User: Which surface of the ATP-dependent Clp protease subunit ClpC, from Bacillota, does this nanobody cover?

Target: MKGRFTERAEKVLTIAHDEAKRMGHQVVGTEHILLGLIQEGEGIAAQALKGMGLDLEKIRSQVEQIAGVGQPSNGEVALTPRVKRVLELANEEAHRQDVNYIGTEHLLLGLIMEGEGIAARILANLNVSPEKVWNKSSNF

Starting nanobody: EVQLVESGGGLVQAGESLRLSCAASGSISSDSPAGWYRQPPGKQREGVAAIPASGAILYAESVKGRFAISKANAKNTVYLQMNSLRPEDTAVYYCKVFQRGRSYWGQGTQVTVSS

Predicted structure:
């Protein structure tokens, strides 16, 4: 089932991985997934986040403030257990919607249903209600 | 494997209350997301309320202030308190628990609200 990511969702995951490496972070966390969602820019998740008043600059600033910026690395970075759970929740949400793909909207719903980590902290800091995001995303 | 059984549905008049229960056959972890969903006649299943793994409880705008979801992990039960019921709340209500990488759904319980 995980091989069913849309092209935009795959791009989100690629951006998340590349940003973690660029910042010198040792893992891909929920903050990098959130950064990937807004930076991908065109998918349903990006449009929902922009509709809530978020943009790439606001989210990137929060990621750097909370998690820091080190020297870029060449190594592979692994997904955290929390991110793996986000992906599982995204897959189950796609199944609930009776679609055969995992889109950016499902990644965003997975973040909301997991509900913890630096991504949740960033949304709180930026005054974005997880409930409003859930309402915009769960009823498509 | 966990099995979920909903109960508490029925026929009520507008303005009345119902409490739905979702009994699990096994333990529900404190960090397992849970939720209630409903399928109105002729429509797709929609979210009603959700408890994420952590963080604030989430409600659909149409039910906020009227419905309350809770999870009693020691009793392996998820509840939905439904107050001030309206005819548009008529639906089959399903509970969901996500645990150990799998979603578990109940069979559904019918709620019918007459005018």
């Amino acid at each position: 089932m995980k091989g069913r990511f849309t092209e935009r969702a795959e791009k989100v995951l690629t951006i998340a991985h590349d940003e973690a490496k660029r910042m010198g972070h040792q893992v891909v966390g929920t903050e990098h997934i959130l950064l990937g969602l807004i930076q991908e820019g065109e998918g349903i998740a990006a449009q929902a986040l922009k509709g809530m008043g978020l943009d790439l600059e606001k989210i990137r600033s929060q990621v750097e403030q909370i998690a820091g910026v080190g020297q870029p690395s060449n190594g592979e970075v692994a997904l955290t257990p929390r991110v793996k759970r986000v992906l599982e929740l995204a897959n189950e949400e796609a199944h609930r919607q009776d679609v055969n793909y995992i889109g950016t909207e499902h990644l965003l719903l997975g973040l909301i249903m997991e509900g913890e980590g630096i991504a949740a902290r960033i949304l709180a800091n930026l005054n974005v209600s997880p409930e409003k995001v859930w309402n915009k995303s769960s009823n498509f | 494997e966990v099995q979920l059984v909903e109960s508490g549905g029925g026929l009520v008049q507008a303005g009345e209350s119902l409490r739905l229960s979702c009994a699990a056959s096994g333990s529900i972890s404190s960090d397992s997301p849970a939720g209630w969903y409903r399928q109105p006649p002729g429509k797709q299943r929609e979210g009603v309320a959700a408890i994420p793994a952590s963080g604030a409880i989430l409600y659909a705008e149409s039910v906020k202030g009227r419905f309350a979801i809770s999870k009693a992990n020691a009793k392996n039960t998820v509840y939905l308190q439904m107050n001030s019921l309206r005819p548009e709340d008529t639906a089959v209500y399903y509970c969901k628990v996500f645990q150990r990488g799998r979603s578990y759904w109940g069979q559904g319980t019918q709620v019918t609200v007459s005018s």

Model: It covers a largely helical face and an adjoining loop. The binder's CDR2 lies along target M113 to E116 and reaches P130, E131, W134 and N135, while CDR3 and the framework meet the target helix carrying E88, L89, E92 and R96. Numbering is sequential along each chain, with no antibody scheme. All structures and binding changes here are computed, and none is confirmed by measurement.

User: Binder P33 grazes target L89 and M113, and binder S54 hydrogen-bonds to target E114, G115 and E116. Does P33->V/S54->N cost any binding?

Model: No, it is predicted to gain, and this design becomes the running best. In CDR1, V33 settles against target L89 and M113. N54 keeps the backbone bond to E114 and adds another to that backbone, while binder D31 loses its salt bridge with target R85. Better hydrophobic packing may help, but neither replacement can be credited alone.

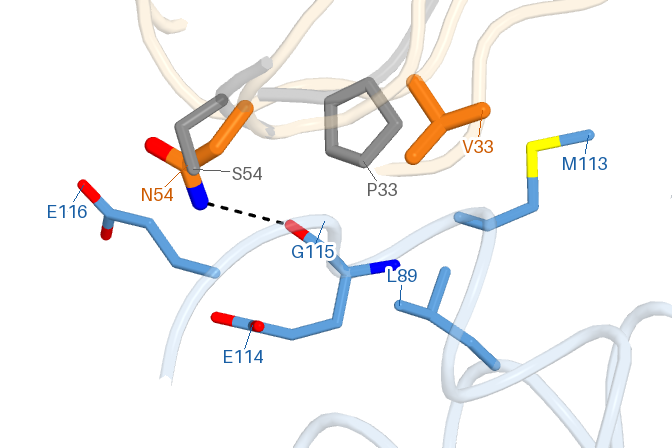
P33->V/S54->N beside target L89, M113 and E114 to E116, with old side chains gray, new ones orange and target residues blue. Dashes in these pictures mark polar contacts in a single prediction; some don't hold up in repeat predictions, and the text doesn't count them.

User: In CDR3, F98 rests on target E88, L89 and E92. Is F98->Y an improvement?

Model: No, a large predicted regression. No reliable bound arrangement emerges, so there are no contacts to explain it. Perhaps the site cannot accommodate the added hydroxyl.

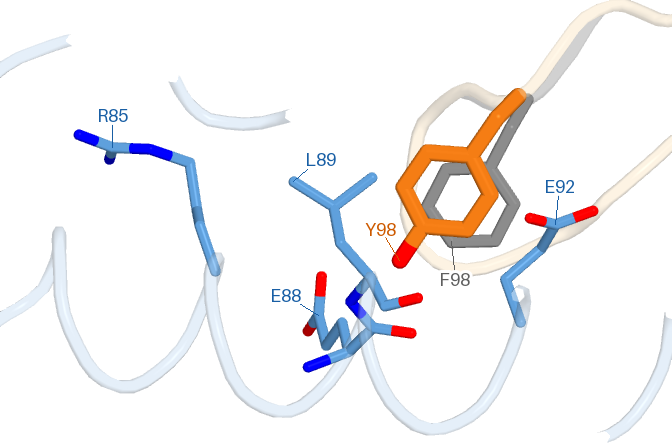
F98->Y laid onto the earlier pose, with target R85, E88, L89 and E92.

User: P52 in CDR2 sits against target M113. Should P52->M keep, gain or lose binding?

Model: It is likely to lose a great deal, and the binder cannot be placed with confidence. Proline's compact ring may hold the loop in a shape that a long, flexible side chain cannot.

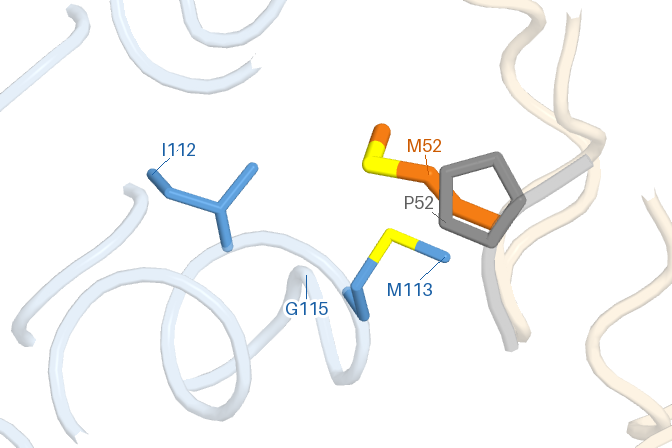
P52->M with target I112, M113 and G115.

User: The backbone of Y59, in CDR2, bonds to target E131 and N135. What affinity change is expected for Y59->G?

Model: A predicted decrease. G59 keeps both bonds, but binder N54 trades its bonds to target E114 for one to G115, and binder L58 leaves target M113. Glycine's flexibility may loosen CDR2.

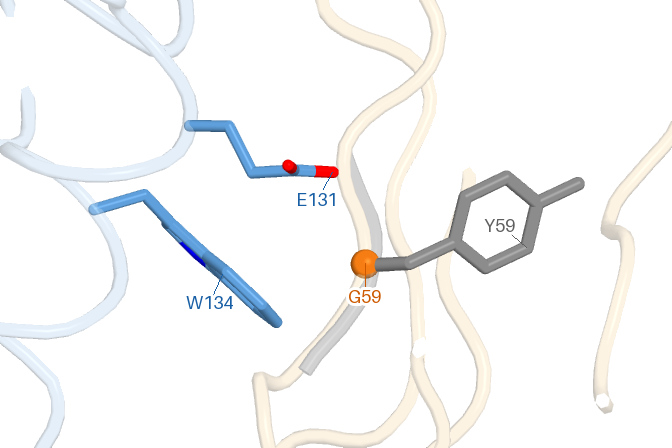
Y59->G with target E131 and W134.

User: Binder N54 bonds to target E114 and touches G115 and E116, while binder F98 lies on target E88, L89 and E92. Does N54->L/F98->Y favour binding or disfavour it?

Model: It strongly disfavours it in the prediction, leaving no trustworthy complex. F98->Y does that alone, so this says little about leucine at 54.

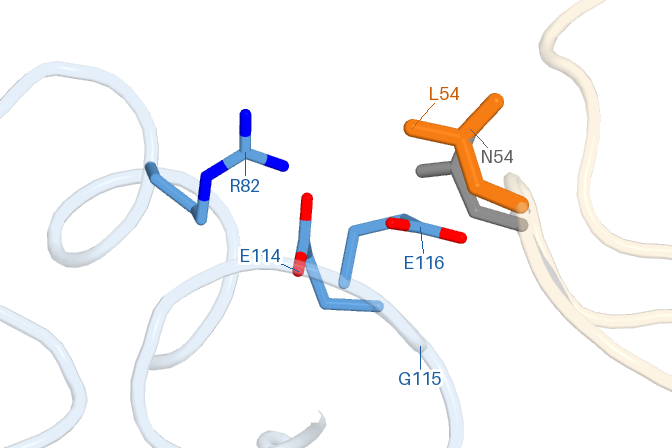
N54->L with target R82 and E114 to E116.

User: S103 in CDR3 touches target E92 and hydrogen-bonds to it. Weaker or stronger with S103->A?

Model: Stronger, as modelled, and A103 joins the running best. Alanine still touches E92, which now accepts a hydrogen bond from binder W105. The smaller side chain may let the tryptophan take over serine's role.

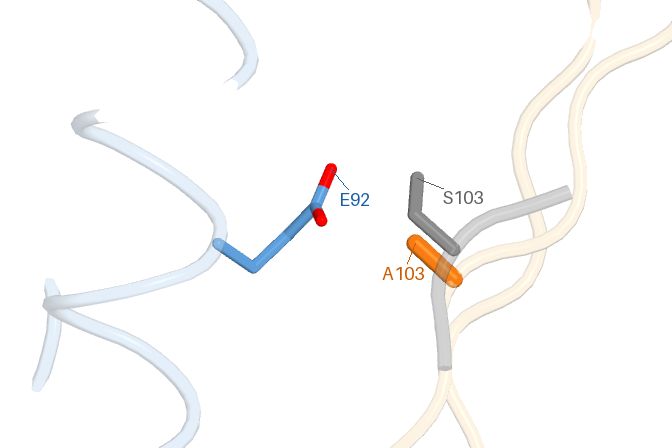
S103->A with target E92.

User: Binder N54 now bonds to target E114 and E116 and lies against G115. Does N54->Y cost us anything?

Model: No, predicted binding improves, and Y54 is carried forward. It keeps the backbone bond to E114 and lies against E114 and E116. A broad ring covering the glutamates' carbon chains may be worth more than asparagine's extra hydrogen bonds.

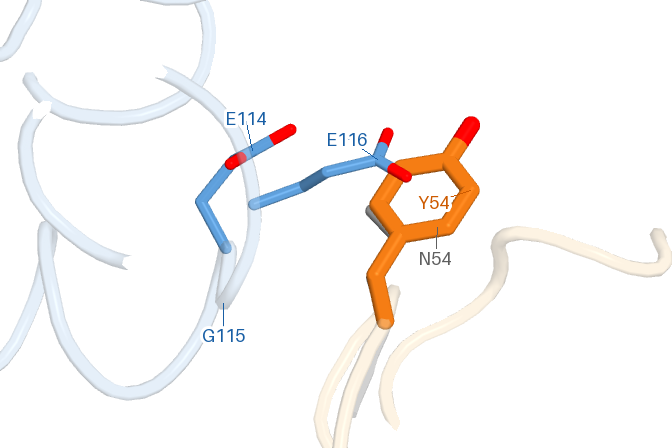
N54->Y with target E114, G115 and E116.

User: Binder P52 touches target M113, and binder A53 pairs backbones with M113 and touches E114. Does P52->L/A53->Y improve binding?

Model: No, the prediction is a severe regression, with no dependable placement of the binder. Two larger side chains may crowd this close approach, though this design cannot separate their effects.

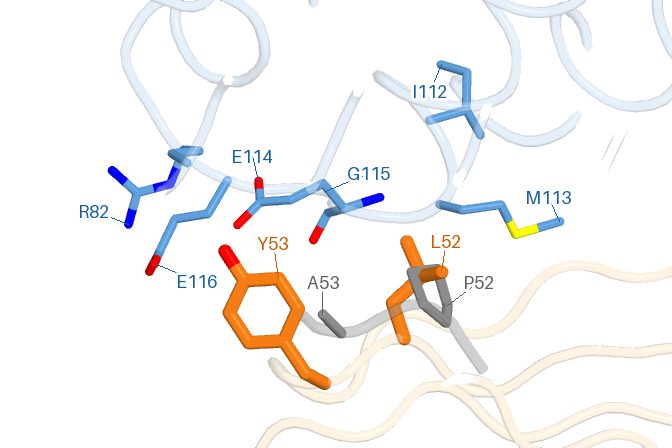
P52->L/A53->Y laid onto the earlier pose, with target R82 and I112 to E116.

User: K96 and A103 in CDR3 both touch target E92. Is K96->R/A103->H expected to keep, gain or lose binding?

Model: It is expected to lose heavily. Yet the new arginine forms salt bridges with target E92 and E93, and H103 hydrogen-bonds to E92, while binder E61 loses its packing against target N135. These contacts do not explain so large a loss.

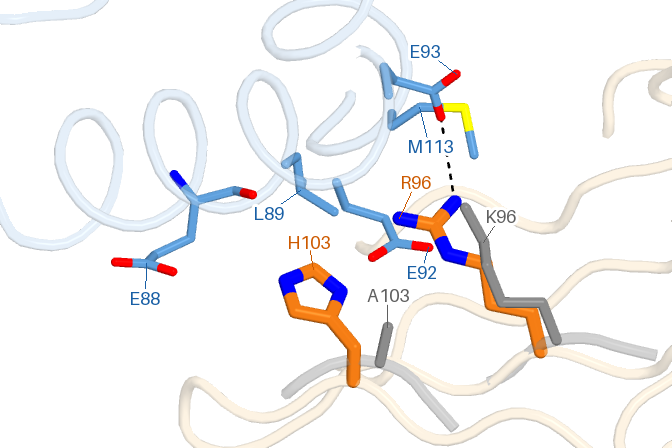
K96->R/A103->H with target E88, L89, E92, E93 and M113.

User: What affinity change is expected from P52->L alone, where the binder's proline meets target M113?

Model: A computed decrease. Leucine still touches M113, but binder A50 loses that contact, and binder A53 loses both its backbone bond and its contact with target E114. Proline probably positions its neighbours. The loss is milder than with A53->Y included, suggesting that tyrosine adds harm.

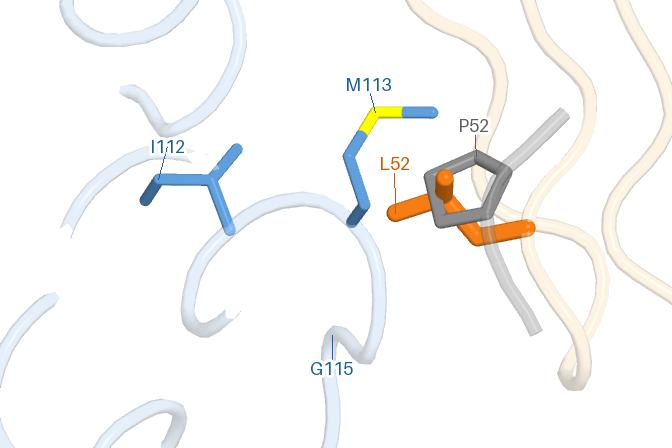
P52->L with target I112, M113 and G115.

User: Binder A53 bonds to the backbone of target M113 and touches E114. Does A53->S favour binding or disfavour it?

Model: It is predicted to disfavour it greatly. The binder shifts, and S53 finds no lasting target contact. Even an added hydroxyl may disturb this close backbone pairing.

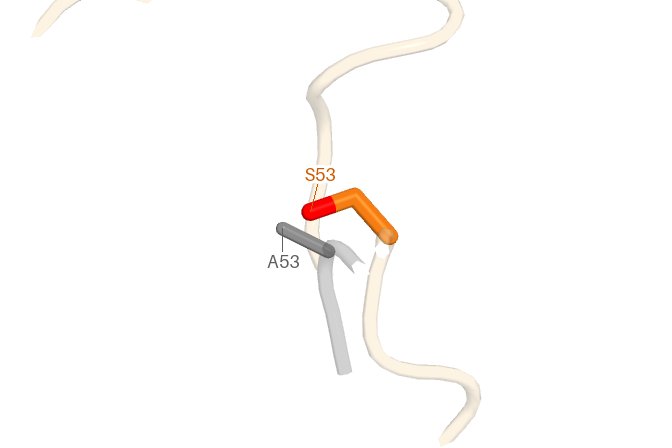
A53->S with the old binder laid onto the new pose and no target residue near enough to draw.

User: I57 in CDR2 only brushes target E131, and binder K96 rests on target E92. Weaker or stronger with I57->P/K96->N?

Model: Stronger by prediction, and both replacements enter the running best. Binder N96 and framework Y37 each gain a hydrogen bond to target R96, and binder Y54 reaches target G115. P57 still only brushes E131. Neutral asparagine may suit the nearby arginine better than lysine, and proline may stiffen CDR2, but their shares are unknown.

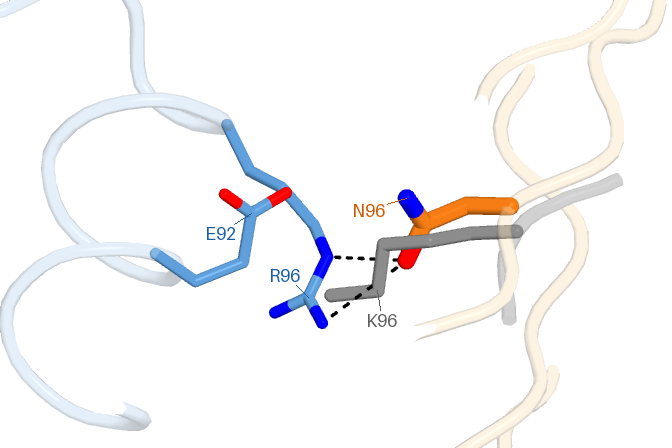
Binder K96->N with target E92 and R96.

User: L58 in CDR2 nestles against target P130, E131 and W134. Does L58->Q cost any binding?

Model: Yes, the predicted loss is large. Q58 touches target I112 and P130 but leaves E131 and W134, and binder Y59 loses both backbone bonds. A polar amide seems a poor substitute for leucine beside the proline and tryptophan rings.

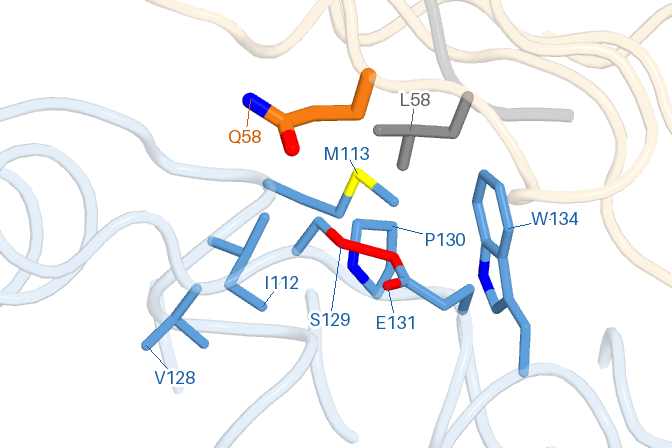
L58->Q with target I112, M113, P130, E131 and W134.

User: D31 in CDR1 now has no stable target contact, and G101 in CDR3 skims target E88. Is D31->N/G101->A an improvement?

Model: No, predicted binding is neither better nor worse, so the running best stands. N31 remains unengaged and A101 scarcely reaches E88, suggesting that both positions are peripheral.

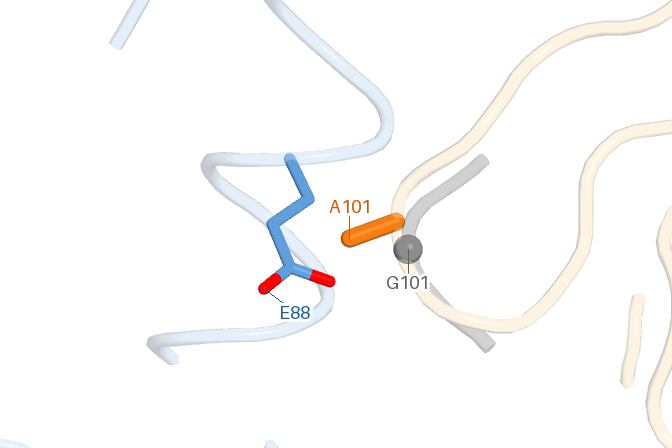
G101->A with target E88.

User: Binder P52 meets target M113, and binder Y54 covers target E114 to E116. Would P52->F/Y54->N keep, gain or lose binding?

Model: It is likely to lose much of it, and no convincing complex is found. Earlier designs dock with N54, so suspicion falls mainly on the bulky F52, although it is not tried alone.

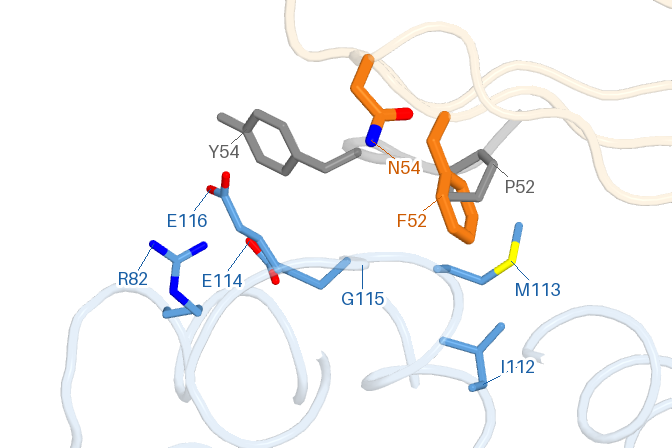
P52->F/Y54->N laid onto the earlier pose, with target R82 and I112 to E116.

User: Returning to binder L58, against target P130, E131 and W134, what affinity change is expected for L58->R?

Model: A large predicted decrease. Arginine keeps all three contacts and bonds to the backbone of target I112, while binder Y54 slips off target G115. That hardly explains the drop, but partly burying a polar group may be costly, as with glutamine.

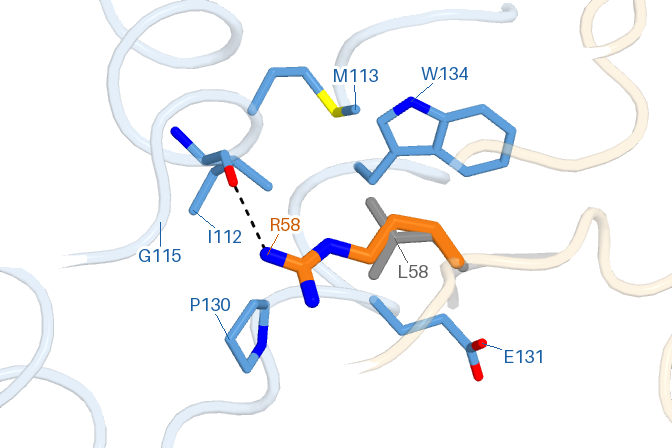
L58->R with target I112, M113, G115, P130, E131 and W134.

User: Binder Y59 bonds through its backbone to target E131 and N135, and binder G101 skims target E88. Does Y59->F/G101->N favour binding or disfavour it?

Model: Neither, the prediction suggests, and the pair is not kept. F59 retains both bonds, and N101 rests on E88 without evident benefit. The tyrosine hydroxyl appears dispensable.

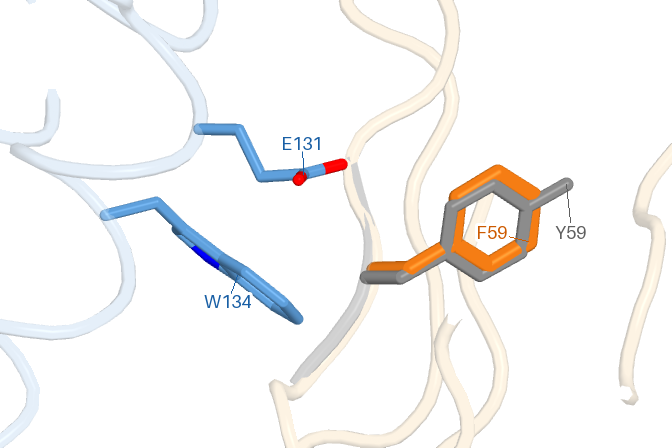
Y59->F with target E131 and W134.

User: With binder Y59 making those same backbone bonds, is Y59->K weaker or stronger?

Model: Neither, as computed, so Y59 stays. Lysine preserves both bonds, though binder K64 stops packing against target E131 and binder E61 comes near that like charge. Taken with glycine and phenylalanine, this suggests that backbone shape matters more here than the ring.

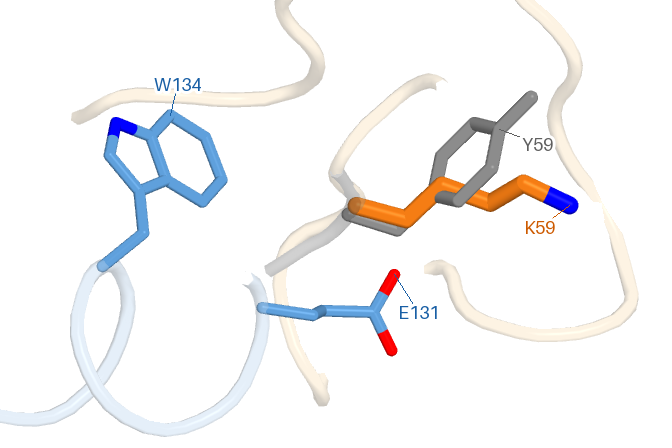
Y59->K with target E131 and W134.

User: Which design is best overall?

Model: The one carrying P33->V/S54->Y/I57->P/K96->N/S103->A. It is predicted to bind far better than the start, with a confidently modelled interface.

Its sequence: EVQLVESGGGLVQAGESLRLSCAASGSISSDSVAGWYRQPPGKQREGVAAIPAYGAPLYAESVKGRFAISKANAKNTVYLQMNSLRPEDTAVYYCNVFQRGRAYWGQGTQVTVSS

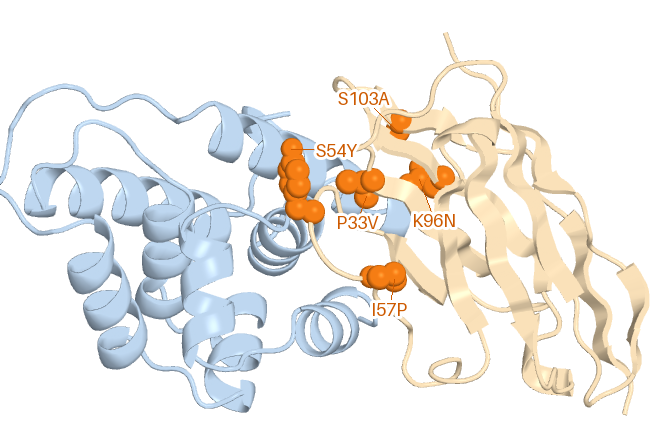
The whole final complex, with the target pale blue, the binder pale orange and side chains that differ from the start as orange spheres.

User: What does this target want from a binder?

Model: The predictions favour a CDR2 that pairs backbones with target M113 and E114, using compact P52 and A53, with an aromatic Y54 over the target loop. They favour hydrophobic binder side chains nearby: L58 against target P130 and W134, F98 against target L89, and probably V33 against L89 and M113. Binder position 59 works through its backbone and tolerates lysine or phenylalanine.

Near target E92 and R96, they favour a small A103 on the binder, with framework Y37 and W105 making hydrogen bonds. A neutral asparagine at binder 96 also fits, though it is tried only alongside P57.

They argue against larger side chains at binder 52 and 53, a hydroxyl at 53 or 98, polar or charged residues at 58, glycine at 59, and arginine at 96 paired with histidine at 103. On this acidic surface, extra salt bridges and hydrogen bonds do not guarantee better predicted binding.